# Fitting a nanobody to the helices of FlgB

The nanobody studied here covers a helical, largely hydrophobic surface of FlgB, a rod protein of the bacterial flagellar basal body.

Target sequence: MSLFDSTQLALETAMRGASMRQELLTNNLANINTPGYQRQDLDFHSALKSAQASGVDPTEVSFRPSTDPTRTVRADGSGLDADQESATLAKNTLEYQALVQVLGARNTIMQIAMGVR

Starting nanobody: QVQLVESGGGLVQPGGSLRLSCAASGFSSGGRTPLAMGWFRQAPGQGLEAVAAILVIIELAYYADSVKGRFTISRDNSKNTLYLQMNSLRAEDTAVYYCAALLSDRRNPGRPVVYWGQGTLVTVSS

A model of the two together, with the target as the first chain:
Amino acid sequence: MSLFDSTQLALETAMRGASMRQELLTNNLANINTPGYQRQDLDFHSALKSAQASGVDPTEVSFRPSTDPTRTVRADGSGLDADQESATLAKNTLEYQALVQVLGARNTIMQIAMGVR
Amino acid sequence: QVQLVESGGGLVQPGGSLRLSCAASGFSSGGRTPLAMGWFRQAPGQGLEAVAAILVIIELAYYADSVKGRFTISRDNSKNTLYLQMNSLRAEDTAVYYCAALLSDRRNPGRPVVYWGQGTLVTVSS
């Protein structure tokens, strides 16, 4: 498997992870005032790192959302911070966009490597 | 103005080690953000081969099969320096090694640009 093939698989998998995380963070905001709701998140960076260390094909990585019982919306509306959730969501969006940029540029880099430098 | 300057090349015996460095400058002055960085090499009479890369966004390293287990790519974020630790060197590793960086430019978001260094020669010979 070439370096370009390996990085493409990783980028596509990372984009899948970032997209899944986007849904979870959006749900956190949608339920910011829902008593009993437990905050959800996904650490897809760690999942990708573990898969690489274990020799697992990136395309076979299974992302598992996590919940944190200490971040539960209480009856008084406390427990989650809407500004912090919004900032995290924005950061995840920027990360997704950057992954798209790298994937798009990969084809240009490959053409340069196959031609004359 | 973005510059990439490789160093650390030289003559080494088979089984030896070298550490290549790529000093990068001009990233922050242009509002440029590194998305990926990597090493390429070109042996005499051969095409350009991708050796190793770091996908900065996810902070993971990837390697060509020919160098896995022998080479380690790393990056010092504070100095914008890319390294390639080359162990267990073989004659077939003889090449000019080039540092490359893919940068996002604030002036043209969505159109990242690749910058290349001038290369450093590595010769592995007994």
């Amino acid at each position: 498997m070439s370096l370009f093939d390996s990085t493409q698989l990783a980028l596509e998998t990372a984009m899948r992870g970032a997209s899944m995380r986007q849904e979870l963070l959006t749900n956190n905001l949608a339920n910011i005032n829902t008593p009993g709701y437990q905050r959800q998140d996904l650490d897809f960076h760690s999942a990708l790192k573990s898969a690489q260390a274990s020799g697992v094909d990136p395309t076979e990585v299974s992302f598992r959302p996590s919940t944190d019982p200490t971040r539960t919306v209480r009856a008084d509306g406390s427990g989650l911070d809407a500004d912090q959730e919004s900032a995290t969501l924005a950061k995840n969006t920027l990360e997704y966009q950057a992954l798209v940029q790298v994937l798009g540029a990969r084809n240009t880099i490959m053409q340069i490597a196959m031609g004359v430098r | 103005q973005v510059q990439l300057v490789e160093s650390g090349g030289g003559l080494v015996q088979p089984g030896g080690s070298l550490r290549l460095s790529c000093a990068a400058s001009g990233f922050s002055s242009g509002g440029r953000t590194p998305l990926a960085m990597g090493w390429f090499r070109q042996a005499p009479g051969q095409g350009l081969e991708a050796v190793a890369a770091i996908l900065v966004i996810i902070e993971l390293a990837y390697y060509a099969d020919s160098v896995k287990g022998r080479f380690t790519i790393s990056r010092d974020n504070s100095k914008n320096t890319l390294y390639l630790q080359m162990n267990s060197l073989r004659a077939e590793d003889t090449a000019v090694y080039y540092c490359a960086a893919l940068l996002s430019d604030r002036r043209n978001p969505g159109r990242p640009v690749v910058y290349w260094g001038q290369g450093t020669l590595v010769t592995v010979s007994s």

The surface joins three stretches of the target: the N-terminal region around T7, a middle segment from H45 to Q52, and a C-terminal helix around V102. The binder's CDR2 reaches all three, its CDR1 and CDR3 meet the C-terminal helix, and its framework adds further contacts. Numbering is sequential along each chain and follows no antibody scheme.

Every structure, and every verdict on whether binding strengthens, weakens or holds, is computed rather than measured. Each step modifies the parent, meaning the best design so far.

## Step 1

CDR3 receives P to A at position 112 and V to I at position 114. The proline rests on target Q101, the valine on target I109. Would these replacements hurt binding?

Prediction: No, they should help, and the variant becomes the parent. Alanine keeps the proline's contact, isoleucine touches target A105 as well as I109, and binder L35 gains target A98. The extra carbon at 114 may improve hydrophobic packing, though neither replacement is tested alone.

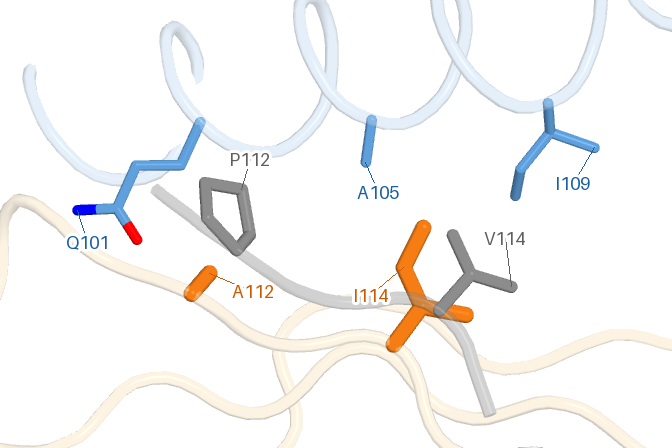
P to A at position 112 and V to I at position 114 beside target Q101, A105 and I109, with old side chains gray, new ones orange and target residues blue. Throughout, dashed lines are the polar contacts of just the one model drawn; the discussion ignores those that don't recur across predictions.

## Step 2

CDR2 receives L to A at position 55, where leucine lies against target T7 and L11. Does this help or hurt?

Prediction: It hurts badly, so the parent stays. The variant cannot be placed reliably on the target. Alanine is probably too short to fill the hydrophobic space that leucine occupies.

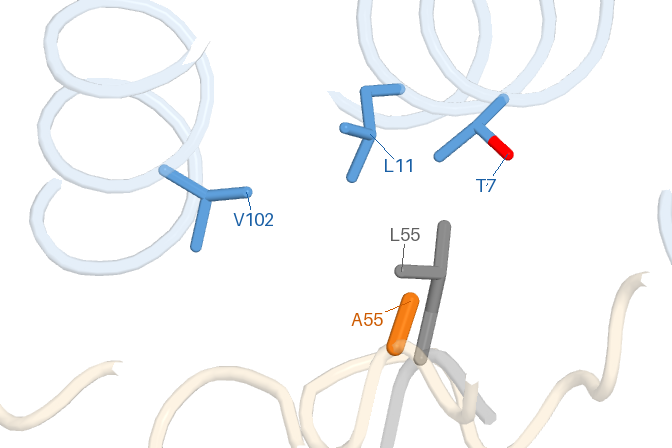
L to A at position 55, with target T7, L11 and V102.

## Step 3

This step pairs I to V at position 57 in CDR2 with S to R at position 104 in CDR3. The isoleucine contacts target A98, L99 and V102, while the serine only grazes target Q101. Is the variant a tighter or looser binder than the parent?

Prediction: Tighter, and both replacements carry forward. Valine keeps the same partners, and arginine hydrogen-bonds to target Q101 and the backbone of target L94. Binder I114 gains target T108, although binder L35 and L60 lose some packing. Arginine's long reach is a plausible explanation, but its effect cannot be separated from valine's.

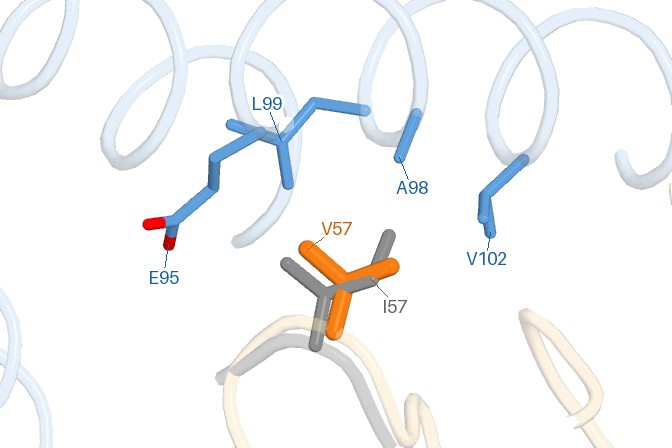
I to V at position 57, with target E95, A98, L99 and V102.

## Step 4

CDR3 receives A to I at position 112, where alanine sits against target Q101. Which binds more tightly, variant or parent?

Prediction: The parent, by a wide margin, and it is retained. Isoleucine touches target Q101 and A105, but binder I114 loses target A105, and binder W116 shifts from target I109 to target I112. The branched side chain seems to crowd its neighbours out of place.

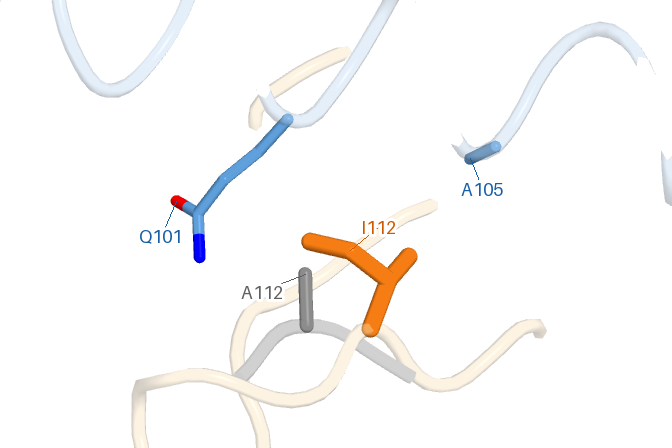
A to I at position 112, with target Q101 and A105.

## Step 5

The replacements are V to Y at position 57 in CDR2 and L to W at position 102 in CDR3. The valine meets target A98, L99 and V102, and the leucine meets target V102 and A105. Would the pair weaken binding?

Prediction: Yes, severely, and the parent stands. No dependable bound arrangement emerges. Both positions already lie against the helix, so one or both aromatic rings probably lack room.

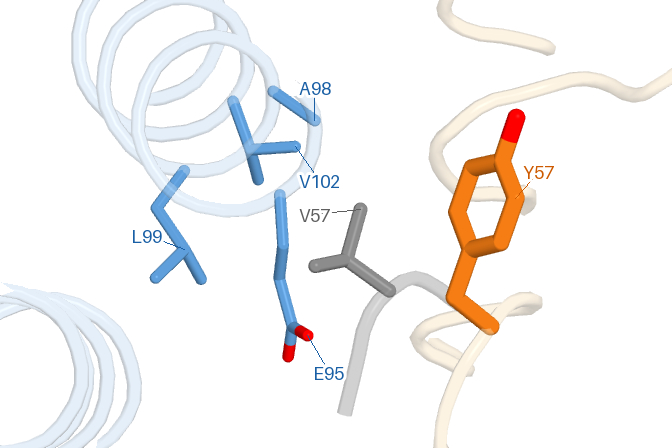
V to Y at position 57, laid onto the parent's pose, with target E95, A98, L99 and V102.

## Step 6

CDR2 receives L to W at position 60, where leucine leans on target L48 and K49. Does this help or hurt?

Prediction: It hurts greatly, so leucine stays. Tryptophan leaves those partners for target T7, A10, Q52 and P58, and hydrogen-bonds to T7. Meanwhile binder A50 loses target L3 and F4, and binder V57 loses target A98. Accommodating the ring appears to cost more packing elsewhere than the new contacts repay.

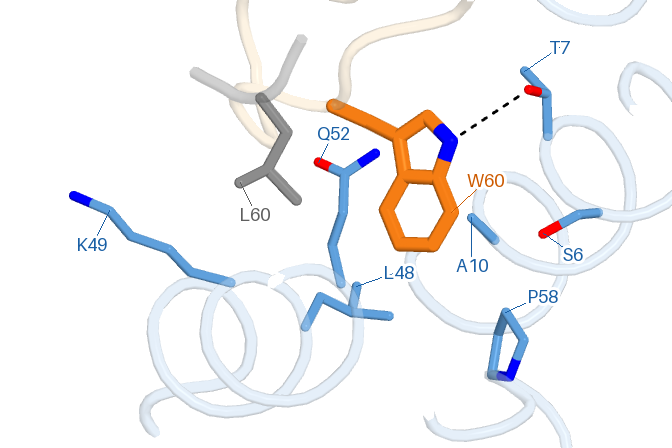
L to W at position 60, with target T7, A10, L48, K49, Q52 and P58.

## Step 7

CDR1 receives G to T at position 31, which has no stable target contact. CDR2 receives L to I at position 55, against target T7 and L11, and A to T at position 61, whose backbone hydrogen-bonds to target Q52. Is binding tighter or looser than the parent's?

Prediction: Tighter, and all three replacements enter the parent. Isoleucine keeps leucine's partners and adds target V102, while binder L35 regains target A98. Neither threonine changes its position's contacts. A differently branched side chain of the same size may fit better at 55, though the gain belongs to the group.

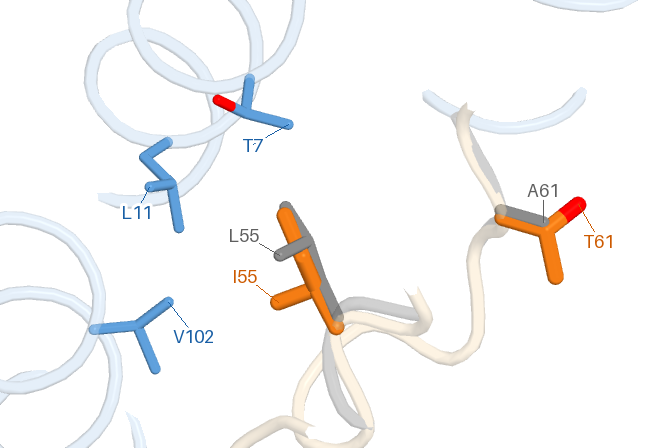
L to I at position 55 and A to T at position 61, with target T7, L11 and V102.

## Step 8

CDR1 receives P to L at position 34, which has no lasting contact. CDR3 receives P to R at position 109, whose backbone hydrogen-bonds to target Q101, and R to K at position 111, which brushes that same residue. Does the variant or the parent bind more tightly?

Prediction: Neither; they look equivalent, and the parent is kept. Position 109 loses its hydrogen bond, the new leucine finds no steady partner, and lysine remains marginal. These positions seem peripheral enough to tolerate change.

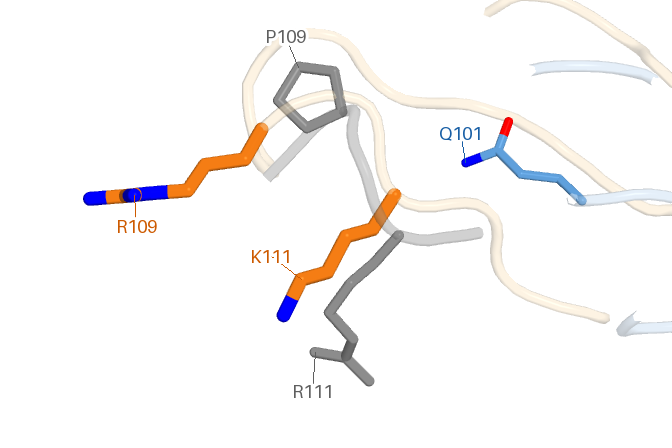
P to R at position 109 and R to K at position 111, with target Q101.

## Step 9

This step combines I to W at position 55 with R to Y at position 104. The isoleucine touches target T7, L11 and V102, and the arginine hydrogen-bonds to target L94 and Q101. Would this hurt the nanobody's grip?

Prediction: Yes, a great deal, and both are discarded. The variant has no trustworthy modelled placement. Tryptophan may overfill its site, and tyrosine may be unable to reproduce arginine's hydrogen bonds.

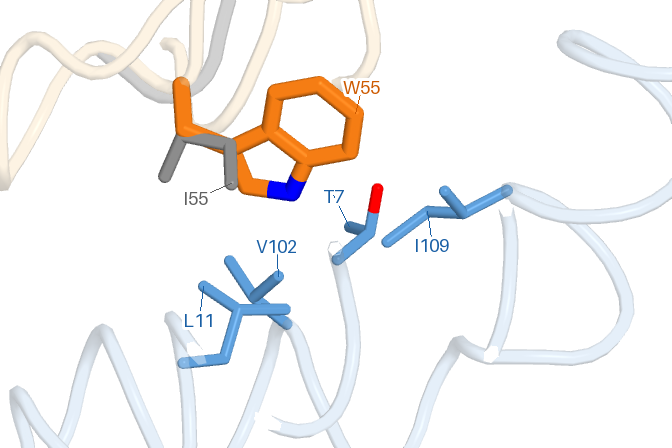
I to W at position 55, with target T7, L11, V102 and I109.

## Step 10

CDR3 receives L to D at position 102, R to S at position 104 and I to V at position 114. On the target, the leucine covers V102 and A105, the arginine bonds to L94 and Q101, and the isoleucine covers A105, T108 and I109. Does the combination help or hurt?

Prediction: It hurts sharply, leaving the parent in place. No reliable complex is found. Burying aspartate's charge against nonpolar residues is likely to be costly, and the other two replacements shorten contacting side chains, so all three may contribute.

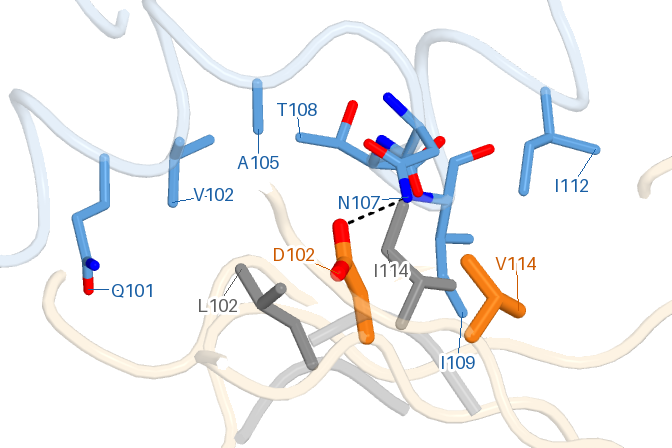
L to D at position 102 and I to V at position 114, with target Q101, V102, A105, T108 and I109.

## Step 11

The replacements are R to K at position 111 and A to V at position 112. The arginine skims target Q101, and the alanine rests on it. Relative to the parent, is the variant tighter or looser?

Prediction: Looser, so it is set aside. Both positions keep their contacts, but binder A36 and I55 lose target V102, and binder L35 trades target A98 for V102. Crowding by a branched residue would echo step 4, although valine is not tested alone.

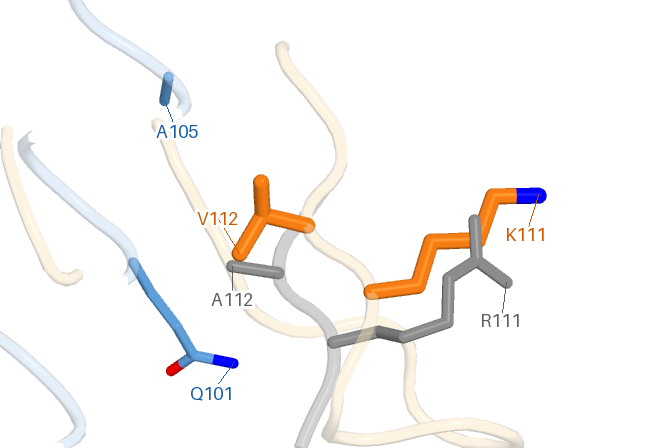
R to K at position 111 and A to V at position 112, with target Q101 and A105.

## Step 12

This step brings P to I at position 34, R to K at position 111 and A to P at position 112. Of the old residues, only alanine has a firm contact, with target Q101. Which holds the target more tightly, variant or parent?

Prediction: They come out about level, and the parent remains. Contacts at the three positions are unchanged, though binder R104 and G110 each lose a hydrogen bond and binder Y62 loses target L3. Proline's compact ring may fit at 112 where branched side chains struggle.

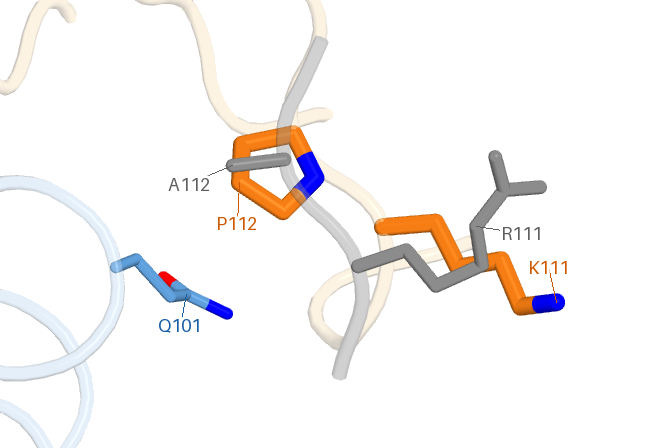
R to K at position 111 and A to P at position 112, with target Q101.

## Step 13

CDR3 receives I to M at position 114, where isoleucine spans target A105, T108 and I109. Would this hurt binding?

Prediction: Yes, it is expected to, so isoleucine stays. Methionine keeps only target I109. Binder L48 also loses target A113, and binder V57 loses target E95. A flexible, unbranched chain probably covers this patch less snugly.

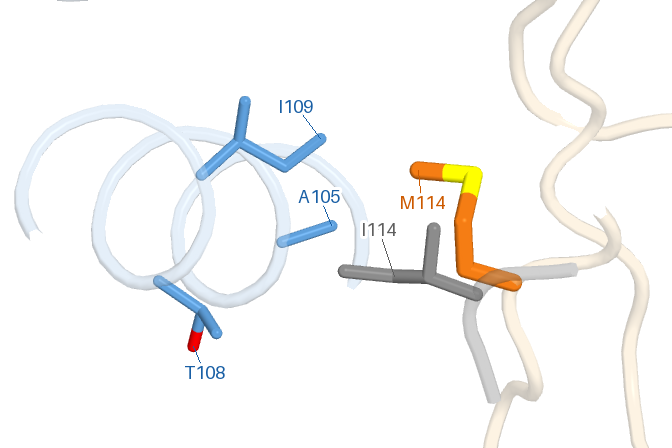
I to M at position 114, with target A105, T108 and I109.

## Step 14

CDR2 receives I to H at position 58 and Y to F at position 62. The isoleucine lightly touches target A14, H45, L48 and L99, and the tyrosine lies across target L3, S6, T7 and A10. Does the pair help or hurt?

Prediction: It hurts heavily, and neither is kept. The bound position becomes uncertain. Polar histidine may suit its mostly nonpolar surroundings poorly, or tyrosine's hydroxyl may matter; this step cannot tell which.

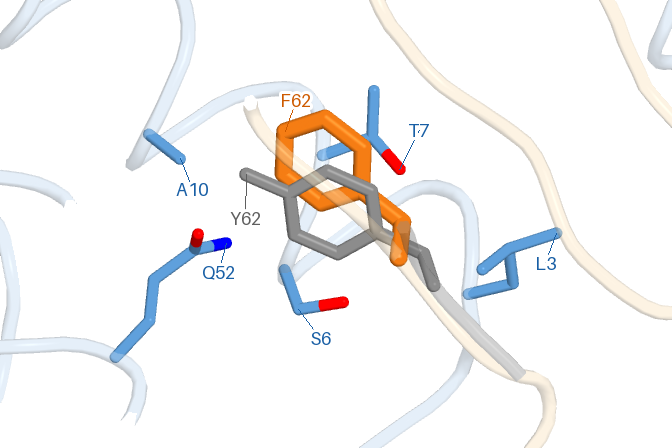
Y to F at position 62, with target L3, S6, T7, A10 and Q52.

## Step 15

CDR3 receives V to Y at position 113, where valine has no persistent target contact. Is the variant tighter or looser than the parent?

Prediction: Tighter, and the replacement is kept. Tyrosine has no steady partner either, so direct contact does not explain the gain. Binder L102, R104 and P109 gain packing against target Q101, A98 and L94 respectively, while binder I55 loses target V102. The ring may act indirectly by adjusting the loop's shape.

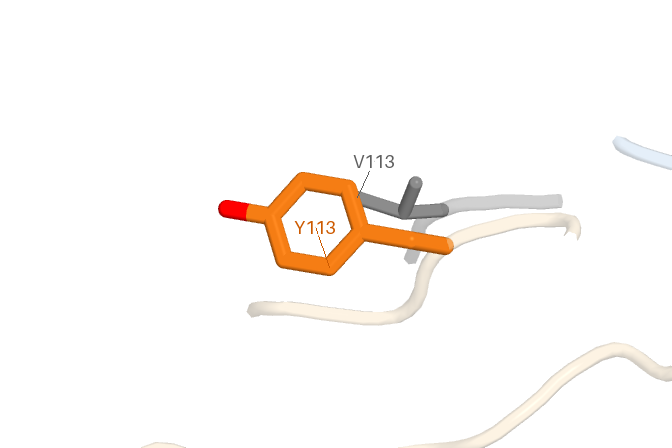
V to Y at position 113, with no target residue near enough to be drawn.

## What FlgB wants from a binder

The best design is the variant from step 15, predicted to bind far better than the start. It carries the replacements from steps 1, 3, 7 and 15, giving binder T31, I55, V57, T61, R104, A112, Y113 and I114.

Final nanobody: QVQLVESGGGLVQPGGSLRLSCAASGFSSGTRTPLAMGWFRQAPGQGLEAVAAIIVVIELTYYADSVKGRFTISRDNSKNTLYLQMNSLRAEDTAVYYCAALLRDRRNPGRAYIYWGQGTLVTVSS

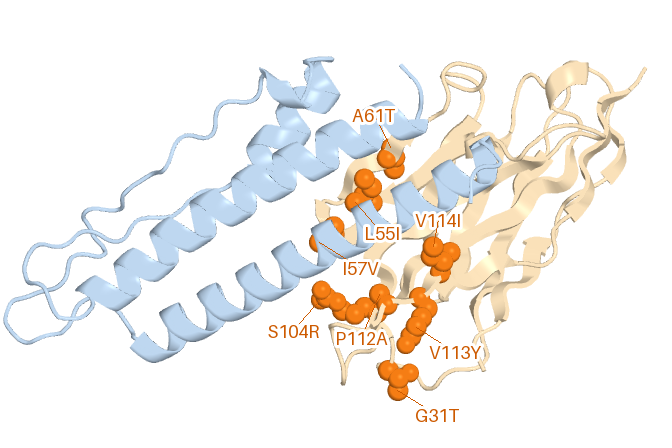
The final complex, with the target pale blue, the binder pale orange and side chains that differ from the start as orange spheres.

The predictions favor medium-sized aliphatic side chains at the heart of the interface. Binder I55 sits on target T7 and L11, binder L60 on the middle segment, and binder V57, L102 and I114 along the C-terminal helix. Around them, the preferred design has a tyrosine at 62 over the N-terminal helix and a long hydrogen-bond donor at 104 reaching target L94, Q97 and Q101. Position 112 does best with a compact residue, and tyrosine is favored at 113 despite lacking a steady contact.

Single replacements argue against alanine at 55, tryptophan at 60, isoleucine at 112 and methionine at 114. Combined replacements warn, less specifically, against aromatics at 55, 57, 102 and 104, a charge at 102, and histidine at 58 together with phenylalanine at 62. On this surface, the predictions reward hydrophobic side chains that match the available space and leave their neighbours' packing largely intact.